A nanobody against a putative sensory transduction regulator from Corynebacterium

The surface this nanobody covered was a set of strands and their adjoining loops on a putative bacterial sensory transduction regulator from Corynebacterium. It mixed aromatic and aliphatic side chains with acidic and basic ones.

Target sequence: MSTEFPLVTPERLTHILAGYGVVPEIDGDYLAAELDGLFLLMQIQAPQVMRMAVIRENVPIAAERFPELEAWSGFSNRMSMFGKTVVGSDADSGVFVRRDCAFPIRNGASDEQLQEWIDAGFESAFELFDALRFDLNLP

Starting nanobody: QVQLVESGGGLVQAGGSLRLSCAASGFIFTSLYVAWYRQAPGKEREWVAAIGVREDSTKYADSVKGRFTISRDNAKNTVYLQMNSLKPEDTAVYYCYVETFDPYWGQGTQVTVSA

Modelled complex:
């Protein structure tokens, strides 16, 4: 017996996010929202992938910390089954760190699956925030 | 999809000013990182200025600090680069750069500063 779930759309995600008290703005494939000191970004990269990140606004990280953060992110990505830690450097603008999550949506998803995936995206971001603060001694 | 169109370039005498604009479709501040880059003939593209989500999160290359100001106007979905005290060395094609999950580049606008 084959099972099919409804397709994932920006309108469905908006409805589900309302349950989190989140009111996104939709623009093309993207959904974005400001959350008390945080920024939610989602993308429906149709038809295959939904991407999600929860980001703190610019966290000042000294350029000298780049080799440490790059090494840490490599370890994190090798050891983690979920979420991709992205570290970048600009010679004059400093270092940034974020975590990107991706979820397969080609065959649709139930509302419960979407809620679980959104929860996982938030959890992954907060795990990163904790690691930056407690393991890497950053703000 | 994010689309970026730069404007405001042109020919100006040294000491003059220009204001570059980058109009975006699809980024009413869904962007995490917005920057200007420039590329002079025969040279590598170089970073000029960046602005974060907050307007007070600005950074500049040493070569333009004090002369250039990056800003954003949320109501117009536009990012600006105000360029003052221009020098012939500032001659280049200027590119707007926006990063979401993916990088996006504009097509560039020419700035030429004559002696």
């Amino acid at each position: 017996m084959s099972t099919e779930f409804p397709l994932v759309t920006p309108e469905r995600l908006t409805h589900i996010l309302a349950g989190y008290g989140v009111v996104p703005e939709i623009d093309g494939d993207y959904l974005a929202a400001e959350l008390d000191g945080l920024f939610l970004l989602m993308q429906i990269q149709a038809p295959q992938v939904m991407r999600m990140a929860v980001i703190r606004e610019n966290v000042p990280i000294a350029a000298e910390r780049f080799p440490e953060l790059e090494a840490w992110s490599g370890f994190s990505n090798r050891m983690s089954m979920f979420g991709k830690t992205v570290v970048g450097s600009d010679a004059d603008s400093g270092v940034f760190v974020r975590r990107d999550c991706a979820f397969p949506i080609r065959n649709g998803a139930s509302d419960e699956q979407l809620q679980e995936w959104i929860d996982a995206g938030f959890e992954s971001a907060f795990e990163l925030f904790d690691a930056l603060r407690f393991d890497l001694n950053l703000p | 999809q994010v689309q970026l169109v730069e404007s405001g370039g042109g020919l100006v005498q040294a000491g003059g000013s220009l204001r570059l604009s980058c109009a975006a479709s699809g980024f009413i501040f869904t962007s995490l990182y917005v920057a200007w880059y420039r590329q002079a003939p025969g040279k590598e593209r170089e970073w000029v200025a960046a602005i974060g989500v907050r307007e007070d999160s600005t950074k500049y290359a040493d070569s333009v600090k004090g002369r250039f100001t990056i800003s954003r106007d949320n109501a117009k979905n536009t990012v600006y680069l105000q360029m003052n005290s221009l020098k012939p060395e500032d001659t280049a094609v200027y590119y707007c750069y926006v990063e979401t999950f993916d990088p996006y580049w504009g097509q560039g606008t020419q700035v030429t500063v004559s002696a």

All structures and changes in binding were predicted computationally, and none was confirmed by measurement. Residues are numbered sequentially along each chain, not by an antibody scheme, and every mutation was in the binder.

Candidate 1. Gly26Arg and Phe29Val in CDR1, with Phe101Glu in CDR3, gave predicted binding far looser than that of the starting design. No reliable pose emerged. Positions 26 and 29 had contributed little contact, but Phe101 had rested against target Tyr30, Leu41, Met42, Gln43, Arg51, Met52, Ala53 and Asp100. A charge in that partly nonpolar site was a plausible cause, though not an isolated one.

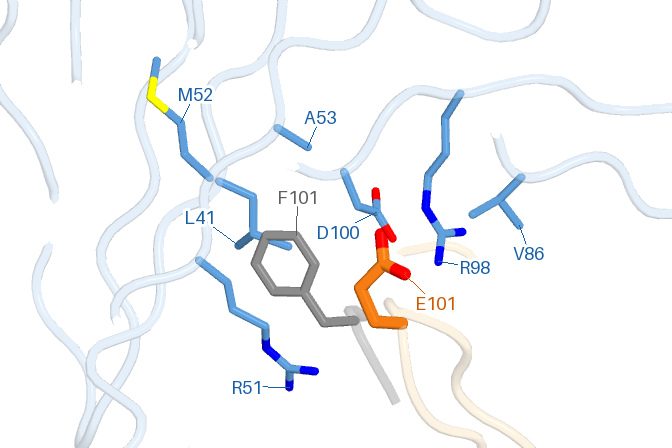
Phe101Glu laid onto the earlier pose near target Leu41, Arg51 and Asp100, with the old side chain gray, the new one orange and target residues blue. Dashes in these pictures mark polar contacts in a single prediction; the text follows the consensus of the predictions, so the two can differ.

Candidate 2. Given Tyr104Ile in CDR3, binding was expected to diminish. Tyr104 had hydrogen-bonded to target Tyr30, which an isoleucine side chain cannot do. Losing that bond may explain the result, although the variant could not be placed with confidence.

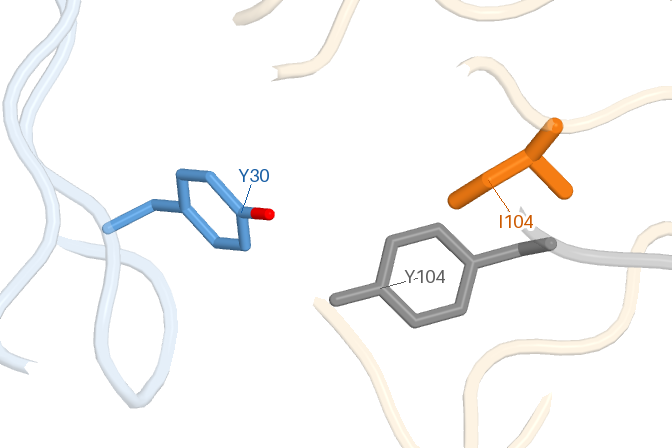
Tyr104Ile beside target Tyr30.

Candidate 3. With Lys59Ile in CDR2 and Asp102Arg in CDR3, the target was predicted to be engaged less well. Lys59 had hydrogen-bonded to the backbone of target Ser93, and Asp102 had formed a salt bridge with target Arg51. The new pose was uncertain, but a lost hydrogen bond or two facing arginines could each have been costly.

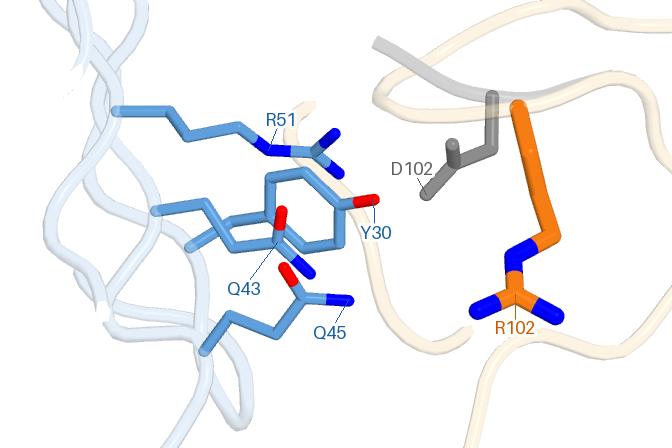
Asp102Arg laid onto the earlier pose near target Gln43, Gln45 and Arg51.

Candidate 4. For Leu32Ala in CDR1, the computed binding outlook was negative. Leu32 had only grazed target Phe39 and Ile55, and the variant had no dependable pose. Such sparse contacts explained little, though leucine may have sheltered that nonpolar patch or supported its own loop.

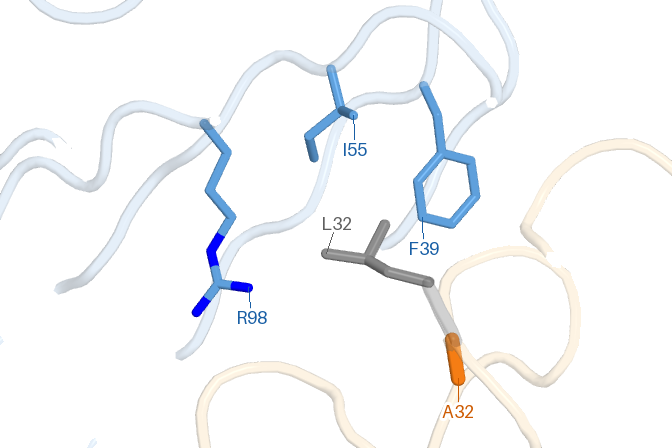
Leu32Ala laid onto the earlier pose near target Phe39, Ile55 and Arg98.

Candidate 5. As far as modelled binding went, Phe101Trp was strongly detrimental. The phenyl ring's broad contact around target Leu41, Met52 and Ala53 gave way to an unresolved pose. Because this mutation came alone, it suggested that aromatic character was not enough and that the site fitted phenylalanine closely.

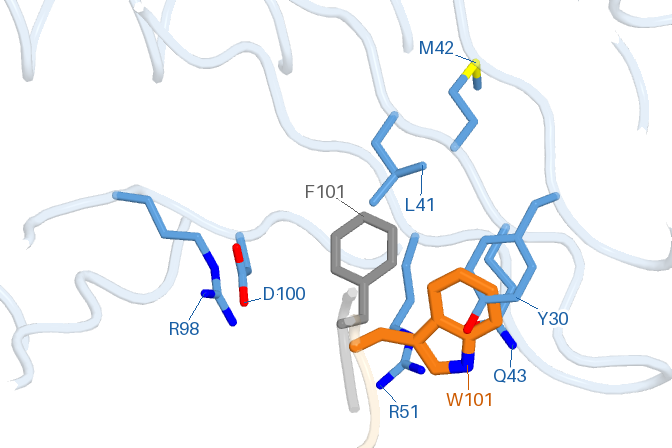
Phe101Trp laid onto the earlier pose near target Tyr30, Leu41 and Arg51.

Candidate 6. Per the model, Phe27Met in CDR1 with Phe101Glu probably lowered affinity sharply. Again no trustworthy pose appeared. Phe27 had bonded to target Asp27 through its backbone, which methionine retains, so suspicion fell on the lost ring at 101. The starting design remained the best design so far.

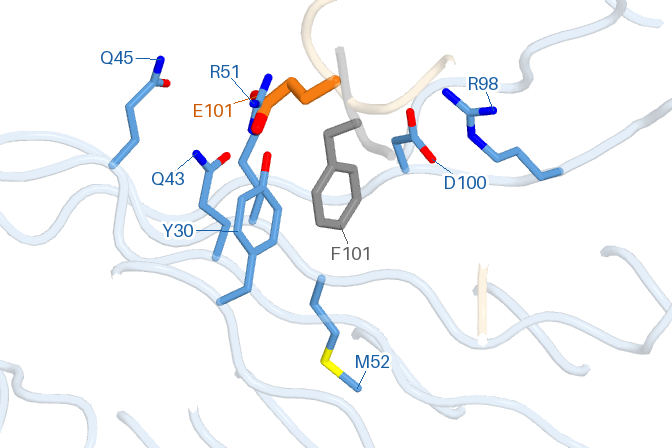
Phe101Glu laid onto the earlier pose near target Arg51, Met52 and Asp100.

Candidate 7. Phe29Ser and Ser31Ala in CDR1, with Asp56Ser in CDR2, were predicted to give tighter binding than the best design so far. None of the original residues had held steady contact, and only Ser29 gained any, brushing target Asp27 and Phe39. Elsewhere, binder Phe27, Thr30 and Leu32 gained packing against target Asp27, Tyr30 and Arg98, respectively, while binder Ile28 left target Glu25 and binder Trp47 left target Asp90. CDR1 may have settled differently, but no single mutation could be credited. All three were carried forward.

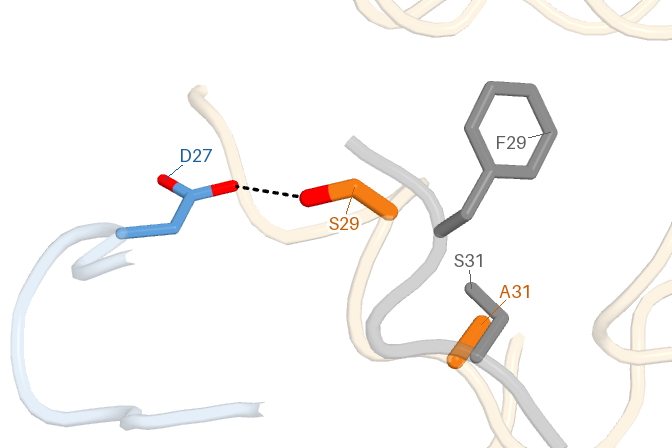
Phe29Ser and Ser31Ala near target Asp27.

Candidate 8. Given Gly52Phe in CDR2, the model expected improved binding. Glycine had made no lasting contact, whereas the ring lay against target Ser89, Ser93, Gly94, Val95 and Phe96, apparently filling unused space. Binder Leu32 and Arg54 also gained packing against target Ile55, and Arg54 formed a backbone-to-backbone hydrogen bond with target Asn58. The mutation was kept.

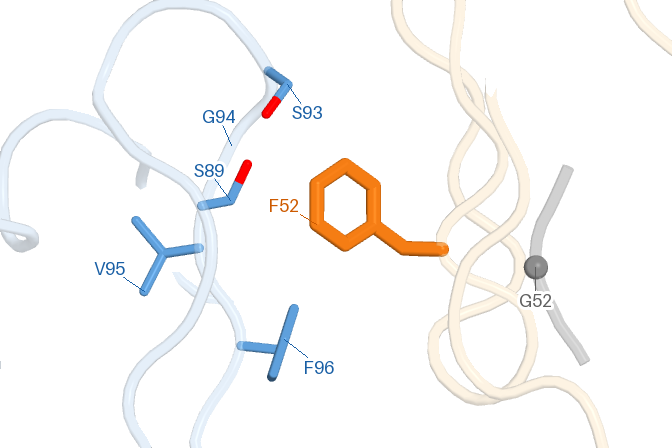
Gly52Phe against target Ser89, Ser93, Gly94, Val95 and Phe96.

Candidate 9. With Thr30Val in CDR1 and Ser56Asn in CDR2, predicted engagement surpassed the best design so far. Valine kept threonine's contacts with target Tyr30 and Leu41, perhaps suiting them better without a hydroxyl. Asparagine preserved serine's hydrogen bond to target Asn58. Binder Ser29 gained a hydrogen bond to target Asp27 and binder Phe27 reached target Tyr30, while binder Tyr33 lost its bond to target Ser93. Both mutations were carried forward, their separate effects unknown.

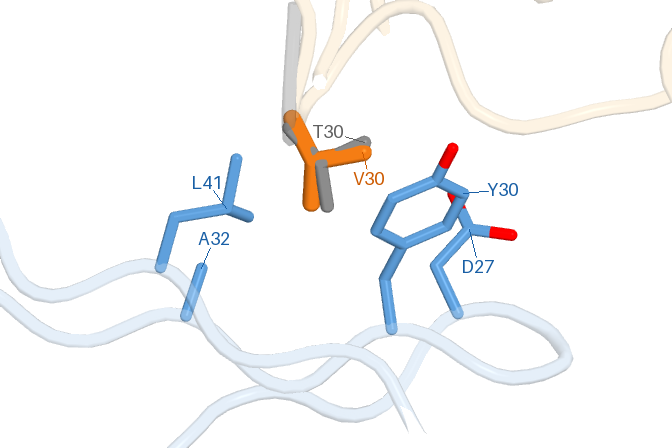
Thr30Val near target Asp27, Tyr30, Ala32 and Leu41.

Candidate 10. For Leu32Ile in CDR1, with Glu55Ser and Ser57Thr in CDR2, the predicted outlook was unfavorable. Ile32 touched target Phe96 instead of Phe39. Ser55 gave up packing against target Val59 and Pro60, instead meeting target Phe39 and hydrogen-bonding to target Glu57, while Thr57 held no steady contact. Binder Ser29 switched its bond from target Asp27 to Glu25. The new contacts apparently did not repay those lost.

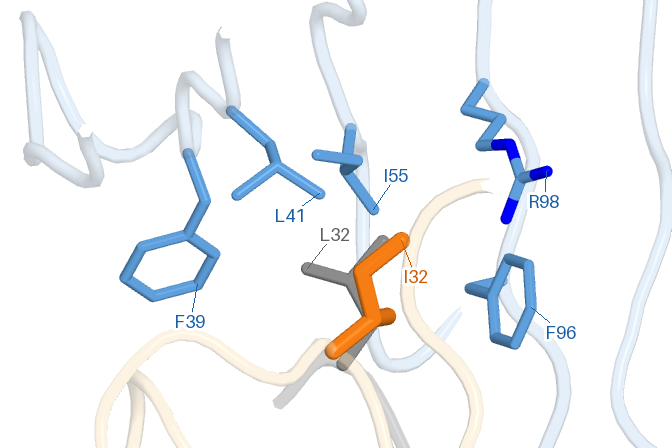
Leu32Ile among target Phe39, Leu41, Ile55, Phe96 and Arg98.

Candidate 11. Phe27Tyr and Leu32Gln in CDR1, with Arg54His in CDR2, were detrimental to computed binding. Tyr27 added packing, and Gln32 hydrogen-bonded to target Arg98 but left target Phe39 and Leu41. His54, shorter and mostly uncharged, lost arginine's salt bridges to target Glu34 and Glu57, and binder Ser29 lost its bond to target Asp27. Any of these losses could have mattered.

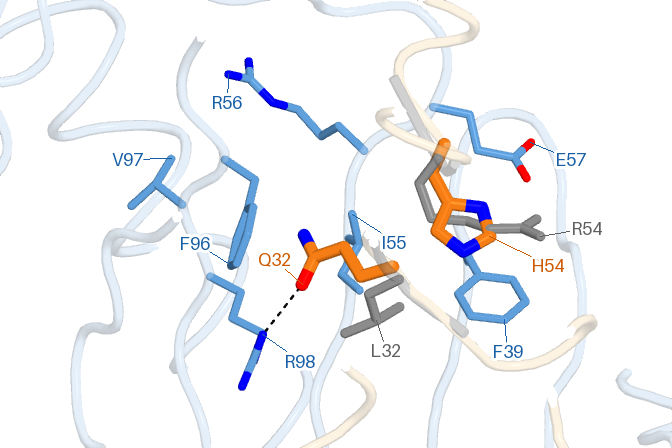
Arg54His and Leu32Gln near target Phe39, Ile55, Glu57 and Arg98.

Candidate 12. Per the model, Ser29Thr with Arg54His probably reduced affinity. Thr29 lost the hydrogen bond to target Asp27 and only skimmed target Glu25 and Phe39. His54 hydrogen-bonded to target Glu57 but made neither salt bridge. This hinted that the acidic pair preferred arginine, though position 54 was never changed alone.

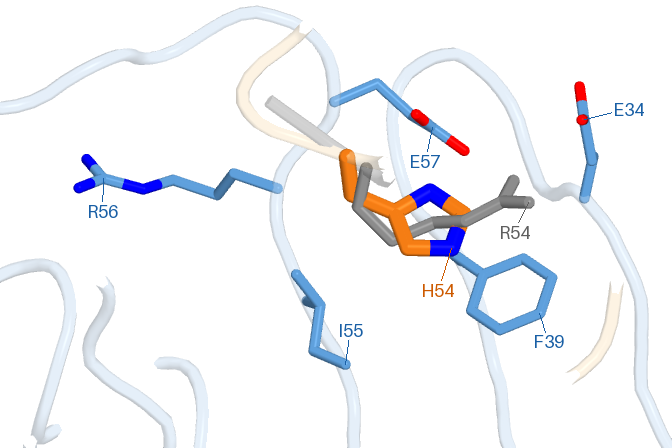
Arg54His near target Glu34, Phe39 and Glu57.

Candidate 13. Asn56Leu with Asp102Trp was about level in predicted binding with the best design so far. Leu56 traded a hydrogen bond to target Asn58 for packing. Trp102 replaced the salt bridge with packing against target Arg51 and Gln45, plus a hydrogen bond to target Gln43. The salt bridge therefore seemed replaceable, unless the two mutations offset each other. Neither was kept.

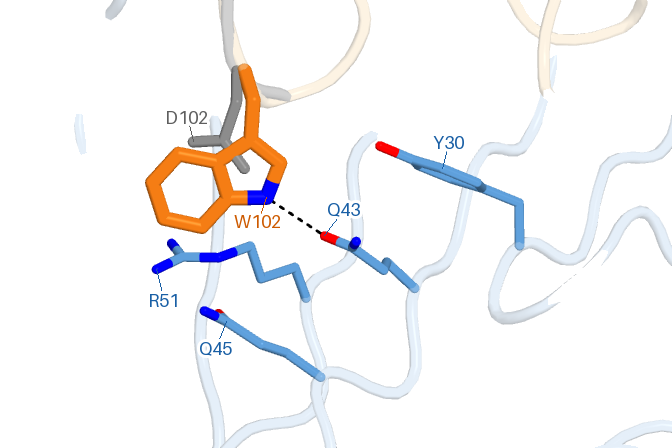
Asp102Trp beside target Gln43, Gln45 and Arg51.

Candidate 14. Given Leu32Met and Glu55Asn, weaker binding was expected. Met32 kept the nonpolar contacts but lost target Arg98. Asn55 hydrogen-bonded to the backbone of target Asn58 and Val59. Elsewhere, binder Ser29, Phe52 and Arg54 lost their links to target Asp27, Ser89 and Glu34, respectively, which may have outweighed the new bonds.

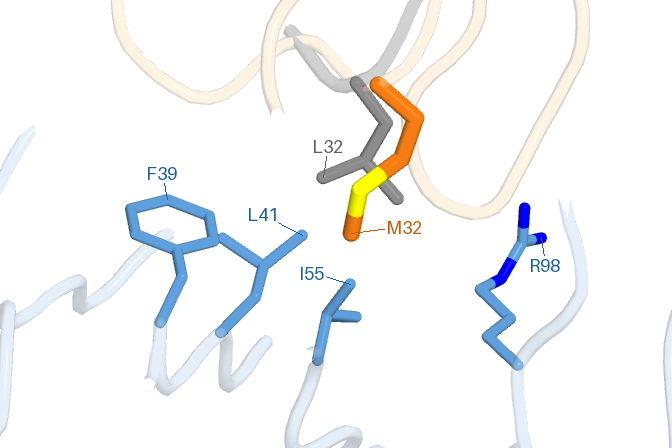
Leu32Met among target Phe39, Leu41, Ile55 and Arg98.

Candidate 15. With Gly26Glu, Val30Ile and Phe101Tyr in place, the target was predicted to be engaged far less well. Glu26 brought a like charge close to target Asp27, which lost its bond to binder Ser29. Ile30 added contact with target Ala32. Tyr101 kept most of the ring's packing and hydrogen-bonded to the backbone of target Leu41, Met52 and Ala53. Charge repulsion or a hydroxyl crowding a snug site could have been responsible.

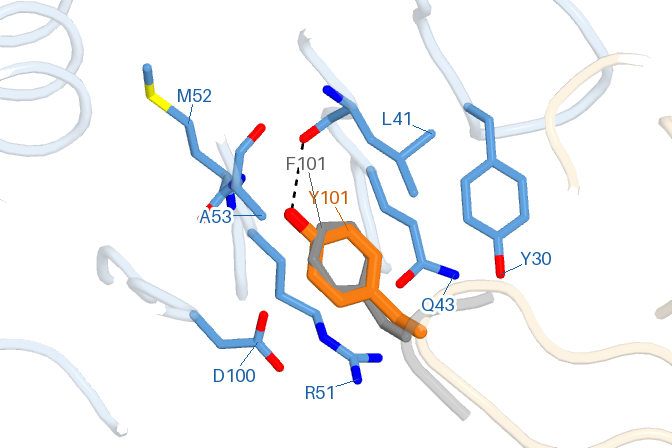
Phe101Tyr among target Leu41, Arg51, Met52 and Ala53.

The best design overall was candidate 9, carrying Phe29Ser, Thr30Val, Ser31Ala, Gly52Phe and Asp56Asn relative to the start. It was predicted to bind far better than the starting design, with a confidently modelled interface.

Final nanobody: QVQLVESGGGLVQAGGSLRLSCAASGFISVALYVAWYRQAPGKEREWVAAIFVRENSTKYADSVKGRFTISRDNAKNTVYLQMNSLKPEDTAVYYCYVETFDPYWGQGTQVTVSA

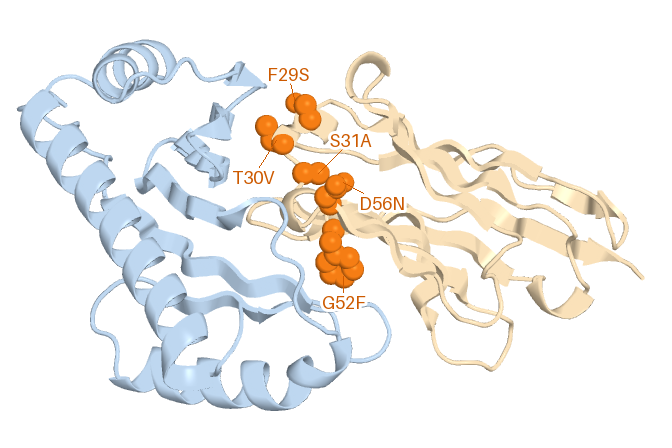
The final complex, with the target pale blue, the binder pale orange and side chains that differ from the start as orange spheres.

Against this target, the predictions favored two phenylalanines in the binder: one at 101 against target Leu41, Met52 and Ala53, and one at 52 beside target Gly94 to Phe96. They also favored leucine at 32, over target Phe39 and Ile55, and tyrosine at 104, bonded to target Tyr30. Evidence from combined mutations supported valine at 30, serine at 29 facing target Asp27, and arginine at 54 bridging target Glu34 and Glu57. Positions 56 and 102 appeared more tolerant. The predictions argued against replacing Phe101, even with another aromatic, and against shrinking Leu32. More tentatively, they discouraged like charges beside target Asp27 or Arg51, and new hydrogen bonds gained at the expense of established packing or salt bridges around binder positions 32, 54 and 55.